Researcher: An arginine juts from a loop of the target, beside helices bearing a hydrophobic patch. The target is the LpdD-like chaperone-like domain-containing protein of Enterococcus cecorum, and the binder is a nanobody.

Target: MKQFSHSIGQLTLTAQLEVVGQDVLIILSGGNVPHIGTISYSGPKVTFQTFAYPSHSGRVHKDGILAETFWPSIQSLCSGNVVILSGFHQDYISPEEIQKVVELAEIVSSKVATYLTENPIAPLKAQYQKK

Starting nanobody: QVQLVESGGGLVQAGGSLRLSCAASGRPVSRLLVAWFRQAPGKEREFVAAVDSYGSTDYADSVKGRFTISRDNAKNTVFLQMNSLKPEDTAVYYCAAVPWTDDVTDPSMYLYWGQGTQVTVSS

Folding the sequences together gives this model.
Amino acid sequence: MKQFSHSIGQLTLTAQLEVVGQDVLIILSGGNVPHIGTISYSGPKVTFQTFAYPSHSGRVHKDGILAETFWPSIQSLCSGNVVILSGFHQDYISPEEIQKVVELAEIVSSKVATYLTENPIAPLKAQYQKK
Amino acid sequence: QVQLVESGGGLVQAGGSLRLSCAASGRPVSRLLVAWFRQAPGKEREFVAAVDSYGSTDYADSVKGRFTISRDNAKNTVFLQMNSLKPEDTAVYYCAAVPWTDDVTDPSMYLYWGQGTQVTVSS
Repeated sequence: MKQFSHSIGQLTLTAQLEVVGQDVLIILSGGNVPHIGTISYSGPKVTFQTFAYPSHSGRVHKDGILAETFWPSIQSLCSGNVVILSGFHQDYISPEEIQKVVELAEIVSSKVATYLTENPIAPLKAQYQKK
Repeated sequence: QVQLVESGGGLVQAGGSLRLSCAASGRPVSRLLVAWFRQAPGKEREFVAAVDSYGSTDYADSVKGRFTISRDNAKNTVFLQMNSLKPEDTAVYYCAAVPWTDDVTDPSMYLYWGQGTQVTVSS
């Protein structure tokens, strides 16, 4: 699993990248209570979309904004299925710091995009029986 | 940077309706938590309603069933439909935004603010 990180002040966002054949798994995490709050996904016949787990307050997790920020940088580099898991939490985070986390997602997504440009994912074909 | 501009305020008789608009620029409203707050003279700013990036909504108890928040992504605009208005709804209404927060009703958790629009409900 390849790892990409960036920090602004005390805030760090980390992307872990795993290539499974031609498919991609990315885990975005950071802060002092990292977790999995949202599942974002796309594929050859699936438009990018996000599922969010409920939170303690009965609200759904909003971490999918990080994945939505991340996705445009890599979407043309991925031909298979893609899953982006997201979970960021920093205790006492300010609104200005929340904006910095969004900026971190842009920066880290650029690092992943550079890596995938230099290390292209090879396509794979599955064979099916004809009737 | 996000900029927010409110419009649609005015004077209305009790029982009437108004629709407020919050036009955003700089970022899609589909990537923001957008909320309405209001402030009456001599009072603290209070939460009214919010809509998040997933379309989930929250309302203050005092406005539930009377106010509806909605979002139009094509116009990059959030609306507050205010029905059955009461004199106690008289306030300056502010649009506010942040990418997300777990403290939706806390005005200190919002990064971007409009300049406000006056709503006056006469008896």

Modeller: All structures and binding outcomes here are computed, not measured. Numbering runs sequentially along each chain, without an antibody scheme.

Researcher: In the binder, CDR1's Arg27 hydrogen-bonds to target Gln99, and CDR3's Asp102 grazes target His89. What do Arg27Ile and Asp102Val together do to affinity?

Modeller: They reduce predicted affinity. No reliable pose emerges, so contacts cannot tell us which polar-to-hydrophobic swap is responsible.

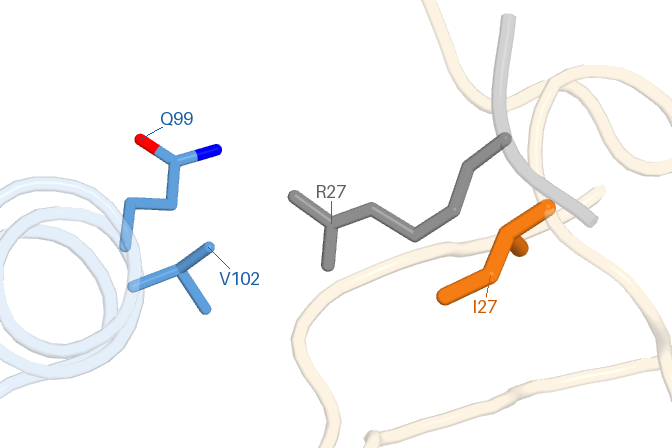
Arg27Ile near target Gln99 and Val102, with the old side chain gray, the new one orange and target residues blue. These views use one predicted model apiece and draw its polar contacts as dashes; the text counts only contacts that most of the models share.

Researcher: In CDR2, Asp52 forms salt bridges with target Arg59 and Lys62, and Asp58 with Arg59. True or false: Asp52Asn plus Asp58Asn would favor binding.

Modeller: False; the pair is predicted to disfavor it, and the pose is uncertain. Removing both charges probably weakens attraction to this basic patch, though neither swap is isolated.

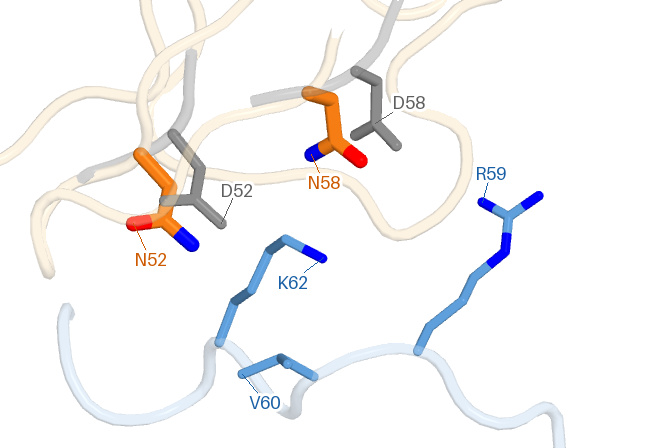
Asp52Asn and Asp58Asn near target Arg59, Val60 and Lys62.

Researcher: CDR2's Ser53 rests against target Ile65. What's Ser53Lys likely to do to binding?

Modeller: Likely diminish it, by the prediction. The new contacts are unresolved, but a long, charged lysine may fit poorly where a small serine meets a hydrophobic residue.

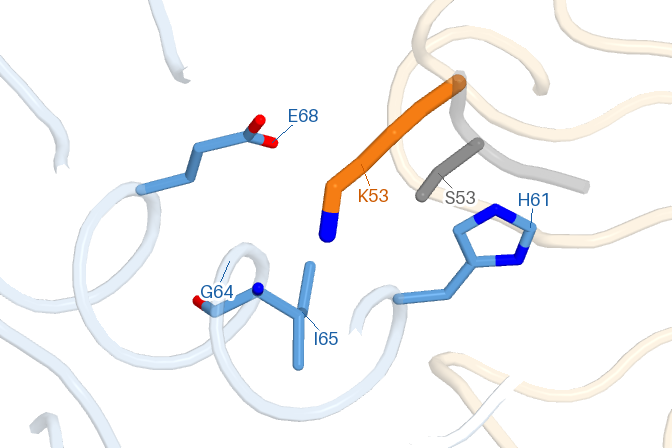
Ser53Lys near target His61, Gly64, Ile65 and Glu68.

Researcher: CDR3's Met109 brushes target Ile93 and Pro95. Does Met109Val reduce binding?

Modeller: Yes, predicted binding falls, with no dependable pose. Methionine's faint contacts don't explain the loss.

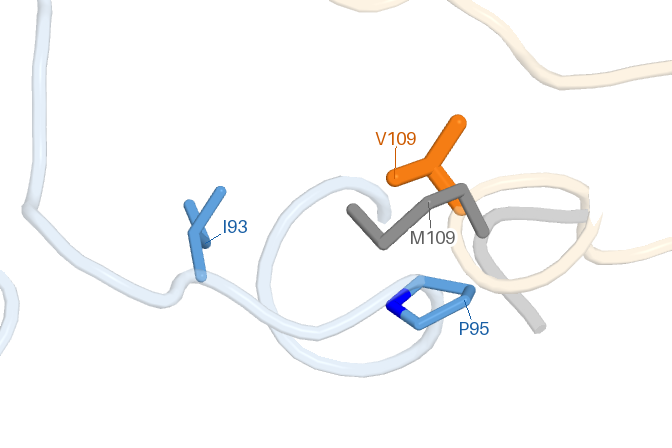
Met109Val near target Ile93 and Pro95.

Researcher: Back to binder Arg27 and its hydrogen bond to target Gln99. What does Arg27Phe do to affinity?

Modeller: It leaves computed affinity about the same, so the starting design stays. The ring only skims target Gln99 and Val102, suggesting that this hydrogen bond is dispensable.

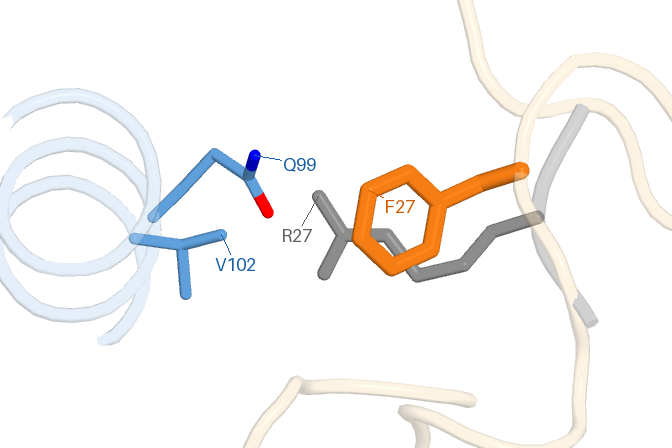
Arg27Phe near target Gln99 and Val102.

Researcher: Binder Asp58 pairs with target Arg59. True or false: reversing its charge with Asp58Arg would favor binding.

Modeller: False; modelled binding is about unchanged, and the swap isn't kept. The new arginine finds no lasting partner. Binder Asp102 now leans on target Arg59, while binder Arg27 loses target Gln99 and binder Leu111 loses target Pro95. The interface can apparently adjust to losing this salt bridge.

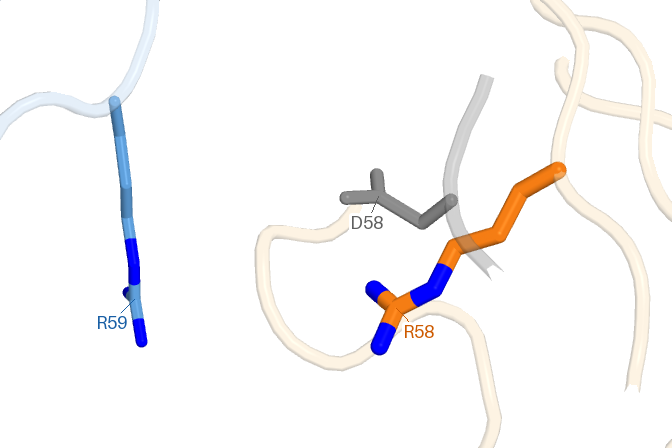
Asp58Arg near target Arg59.

Researcher: In CDR3, Asp102 grazes target His89, and Leu111 lies against target Pro95, Glu96 and Gln99. What are Asp102Glu and Leu111Val together likely to do?

Modeller: They are expected to diminish binding, and the nanobody's placement is unclear. Valine may be too short to cover that helix, but the longer acid could also be responsible.

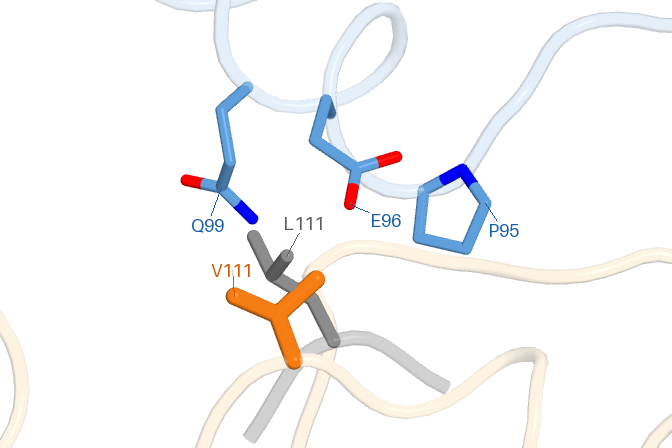
Leu111Val near target Pro95, Glu96 and Gln99.

Researcher: CDR3's Val98 sits against target Pro95 and Ile98. Does Val98Ile reduce binding?

Modeller: No, it increases predicted binding, making this the best design so far. Isoleucine touches the same residues, and its extra carbon probably fills the hydrophobic space more snugly.

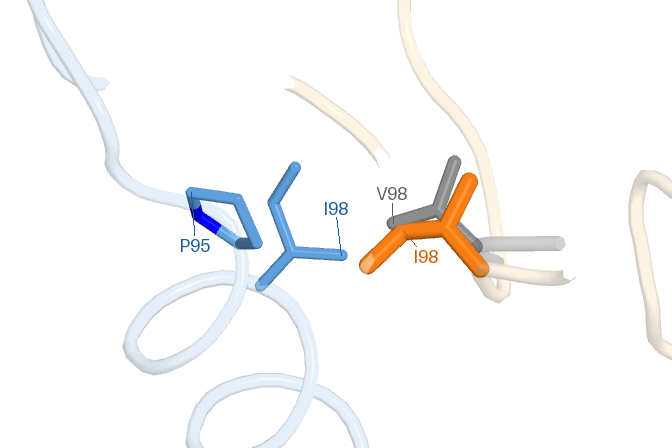
Val98Ile near target Pro95 and Ile98.

Researcher: With that carried forward, CDR1's Ser30 just reaches target Glu68, and CDR3's Trp100 nestles among target Ile65, Leu66, Ile98 and Val101. What do Ser30Lys and Trp100Asn do to affinity?

Modeller: They reduce predicted affinity sharply, leaving no trustworthy pose. A small, polar asparagine probably cannot replace the indole on that hydrophobic patch, although the lysine's share is unknown.

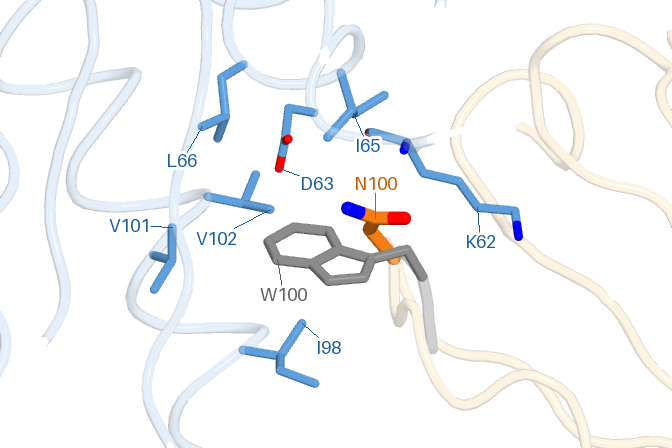
Trp100Asn near target Ile65, Leu66, Ile98 and Val101.

Researcher: CDR3's Pro99 contacts target Ile98 and Val102. True or false: relative to the best design so far, Pro99Trp would favor binding.

Modeller: True, by a large predicted margin, and it is kept. Tryptophan spans target Ile65, Ile98, Gln99 and Val102, plausibly burying much more hydrophobic surface. Elsewhere, binder Arg27 gains a salt bridge to target Glu106, and binder Tyr54 settles against target His61. Binder Asp52 and Tyr54 both let go of target Lys62.

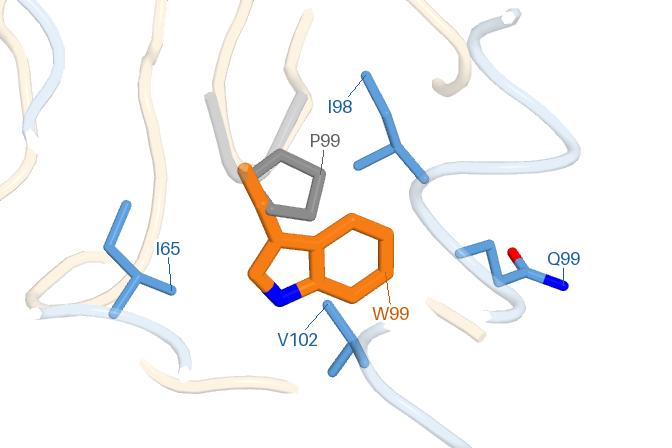
Pro99Trp near target Ile65, Ile98, Gln99 and Val102.

Researcher: CDR3's Tyr112 hydrogen-bonds to target Gln99. What's Tyr112Arg likely to do?

Modeller: It is expected to diminish binding. Arginine holds no stable contact with the target; perhaps the rigid ring places a hydrogen-bonding group better than a flexible chain does.

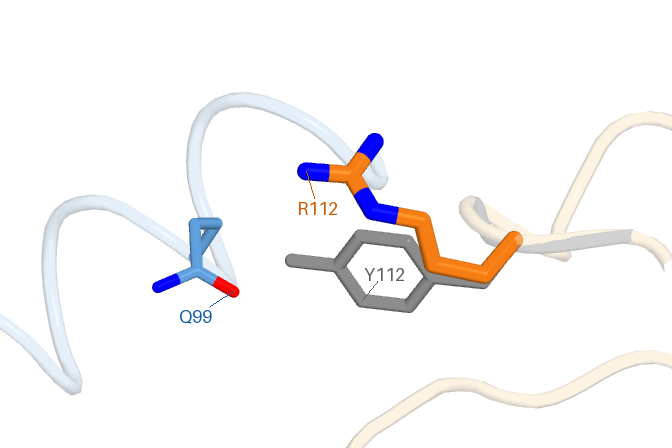
Tyr112Arg near target Gln99.

Researcher: CDR2's Ser56 makes a backbone hydrogen bond to target Arg59. Does Ser56Asp reduce binding?

Modeller: No, predicted binding holds, though the swap isn't adopted. Aspartate bonds to target His61 instead, which looks like an even trade.

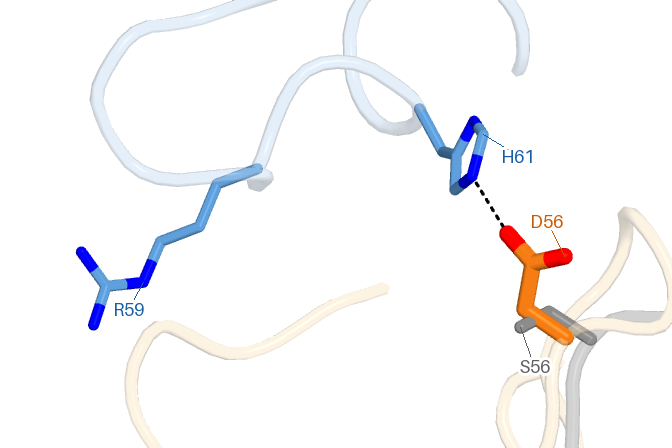
Ser56Asp near target Arg59 and His61.

Researcher: Next along CDR2, Thr57 lightly touches target Arg59. What does Thr57Asp do to affinity?

Modeller: It leaves modelled affinity about level, so threonine stays. Aspartate also only brushes Arg59, and binder Tyr54 stops resting on target His61. Without a salt bridge, the added charge seems to offer little.

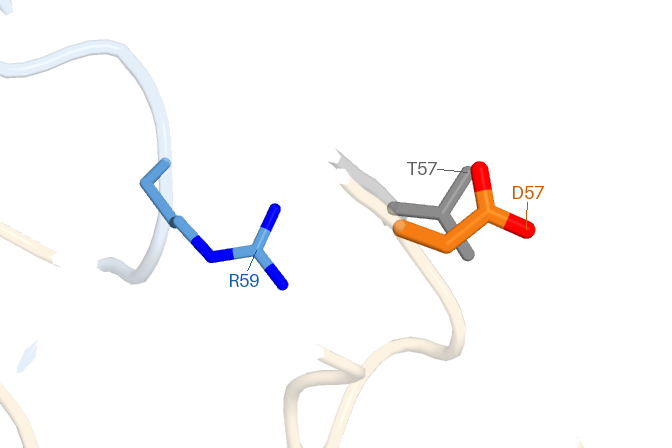
Thr57Asp near target Arg59.

Researcher: CDR2's Tyr54 lies against target His61 and hydrogen-bonds to its backbone, while CDR3's Met109 skims target Pro95. True or false: Tyr54His with Met109Arg would favor binding.

Modeller: True in the prediction, and both join the best design so far. Histidine meets target Val60 and hydrogen-bonds to target Glu68, while the arginine still only skims Pro95. The histidine's new partners may explain the gain, but neither swap can be credited alone.

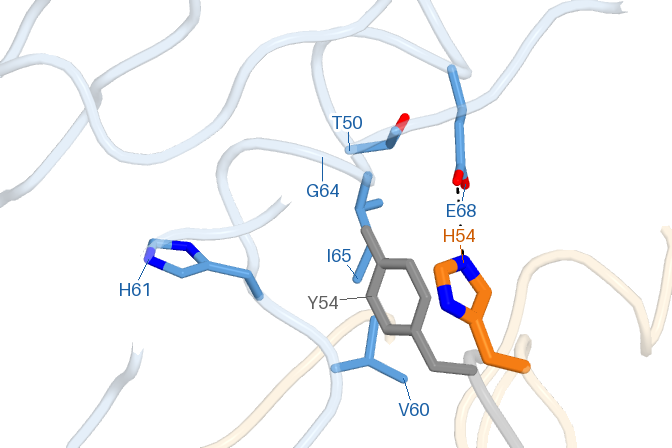
Tyr54His near target Val60, His61 and Glu68.

Researcher: In CDR3, Val104 presses against target Arg59, and Tyr110 grazes target Pro95. What are Val104Pro and Tyr110Phe likely to do?

Modeller: Likely diminish binding, as computed. Proline keeps no persistent target contact, while phenylalanine grazes Pro95 as before. Lost packing against Arg59 is a plausible cause, though the missing tyrosine hydroxyl could matter too.

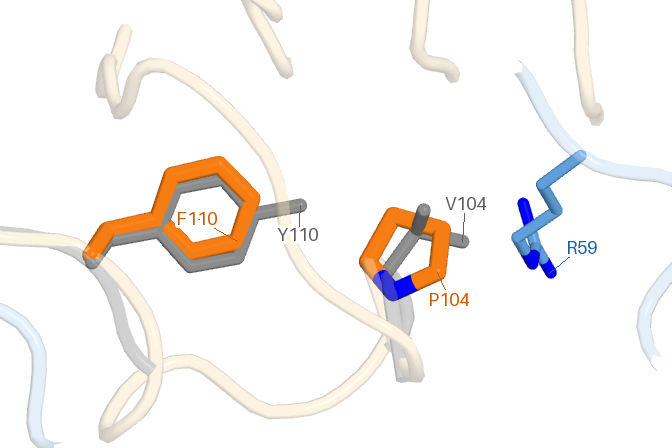
Val104Pro and Tyr110Phe, shown with target Arg59.

Researcher: Which design is best overall?

Modeller: The one carrying Tyr54His, Val98Ile, Pro99Trp and Met109Arg. Its predicted binding is far better than the starting design's, and its interface is modelled with confidence.

Final nanobody: QVQLVESGGGLVQAGGSLRLSCAASGRPVSRLLVAWFRQAPGKEREFVAAVDSHGSTDYADSVKGRFTISRDNAKNTVFLQMNSLKPEDTAVYYCAAIWWTDDVTDPSRYLYWGQGTQVTVSS

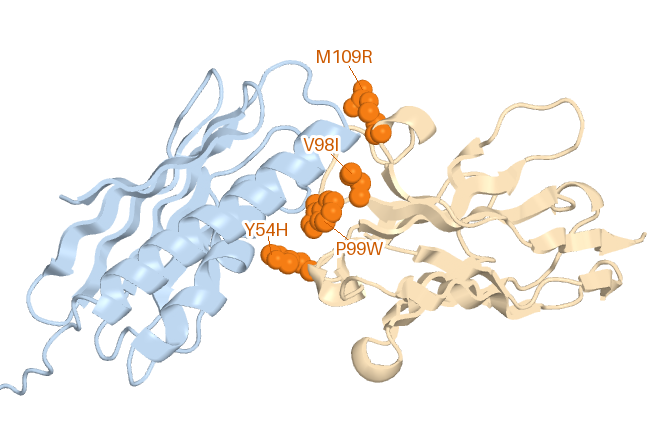
The final complex, with the target pale blue, the binder pale orange and side chains that differ from the start as orange spheres.

Researcher: So what does this target want from a binder?

Modeller: The predictions favor bulky hydrophobic CDR3 residues against its helices. Binder Ile98 covers target Pro95 and Ile98; binder Trp99 covers target Ile98, Gln99 and Val102; and binder Trp100 sits among target Lys62, Ile65, Leu66, Ile98 and Val101. Alongside, binder Leu111 supplies packing and binder Tyr112 a hydrogen bond to target Gln99.

Around that core, the favored design pairs binder Arg27 with target Glu106, binder His54 with target Glu68, and binder Asp58 and Val104 with target Arg59. Individual polar contacts can be negotiable, since Arg27Phe and Asp58Arg are each tolerated in the starting design.

The predictions argue against lysine at binder position 53, valine at 109, arginine at 112, and neutralizing Asp52 and Asp58 together. Shrinking Trp100 or Leu111, or putting proline at 104, also looks unfavorable, though that evidence comes only from paired swaps.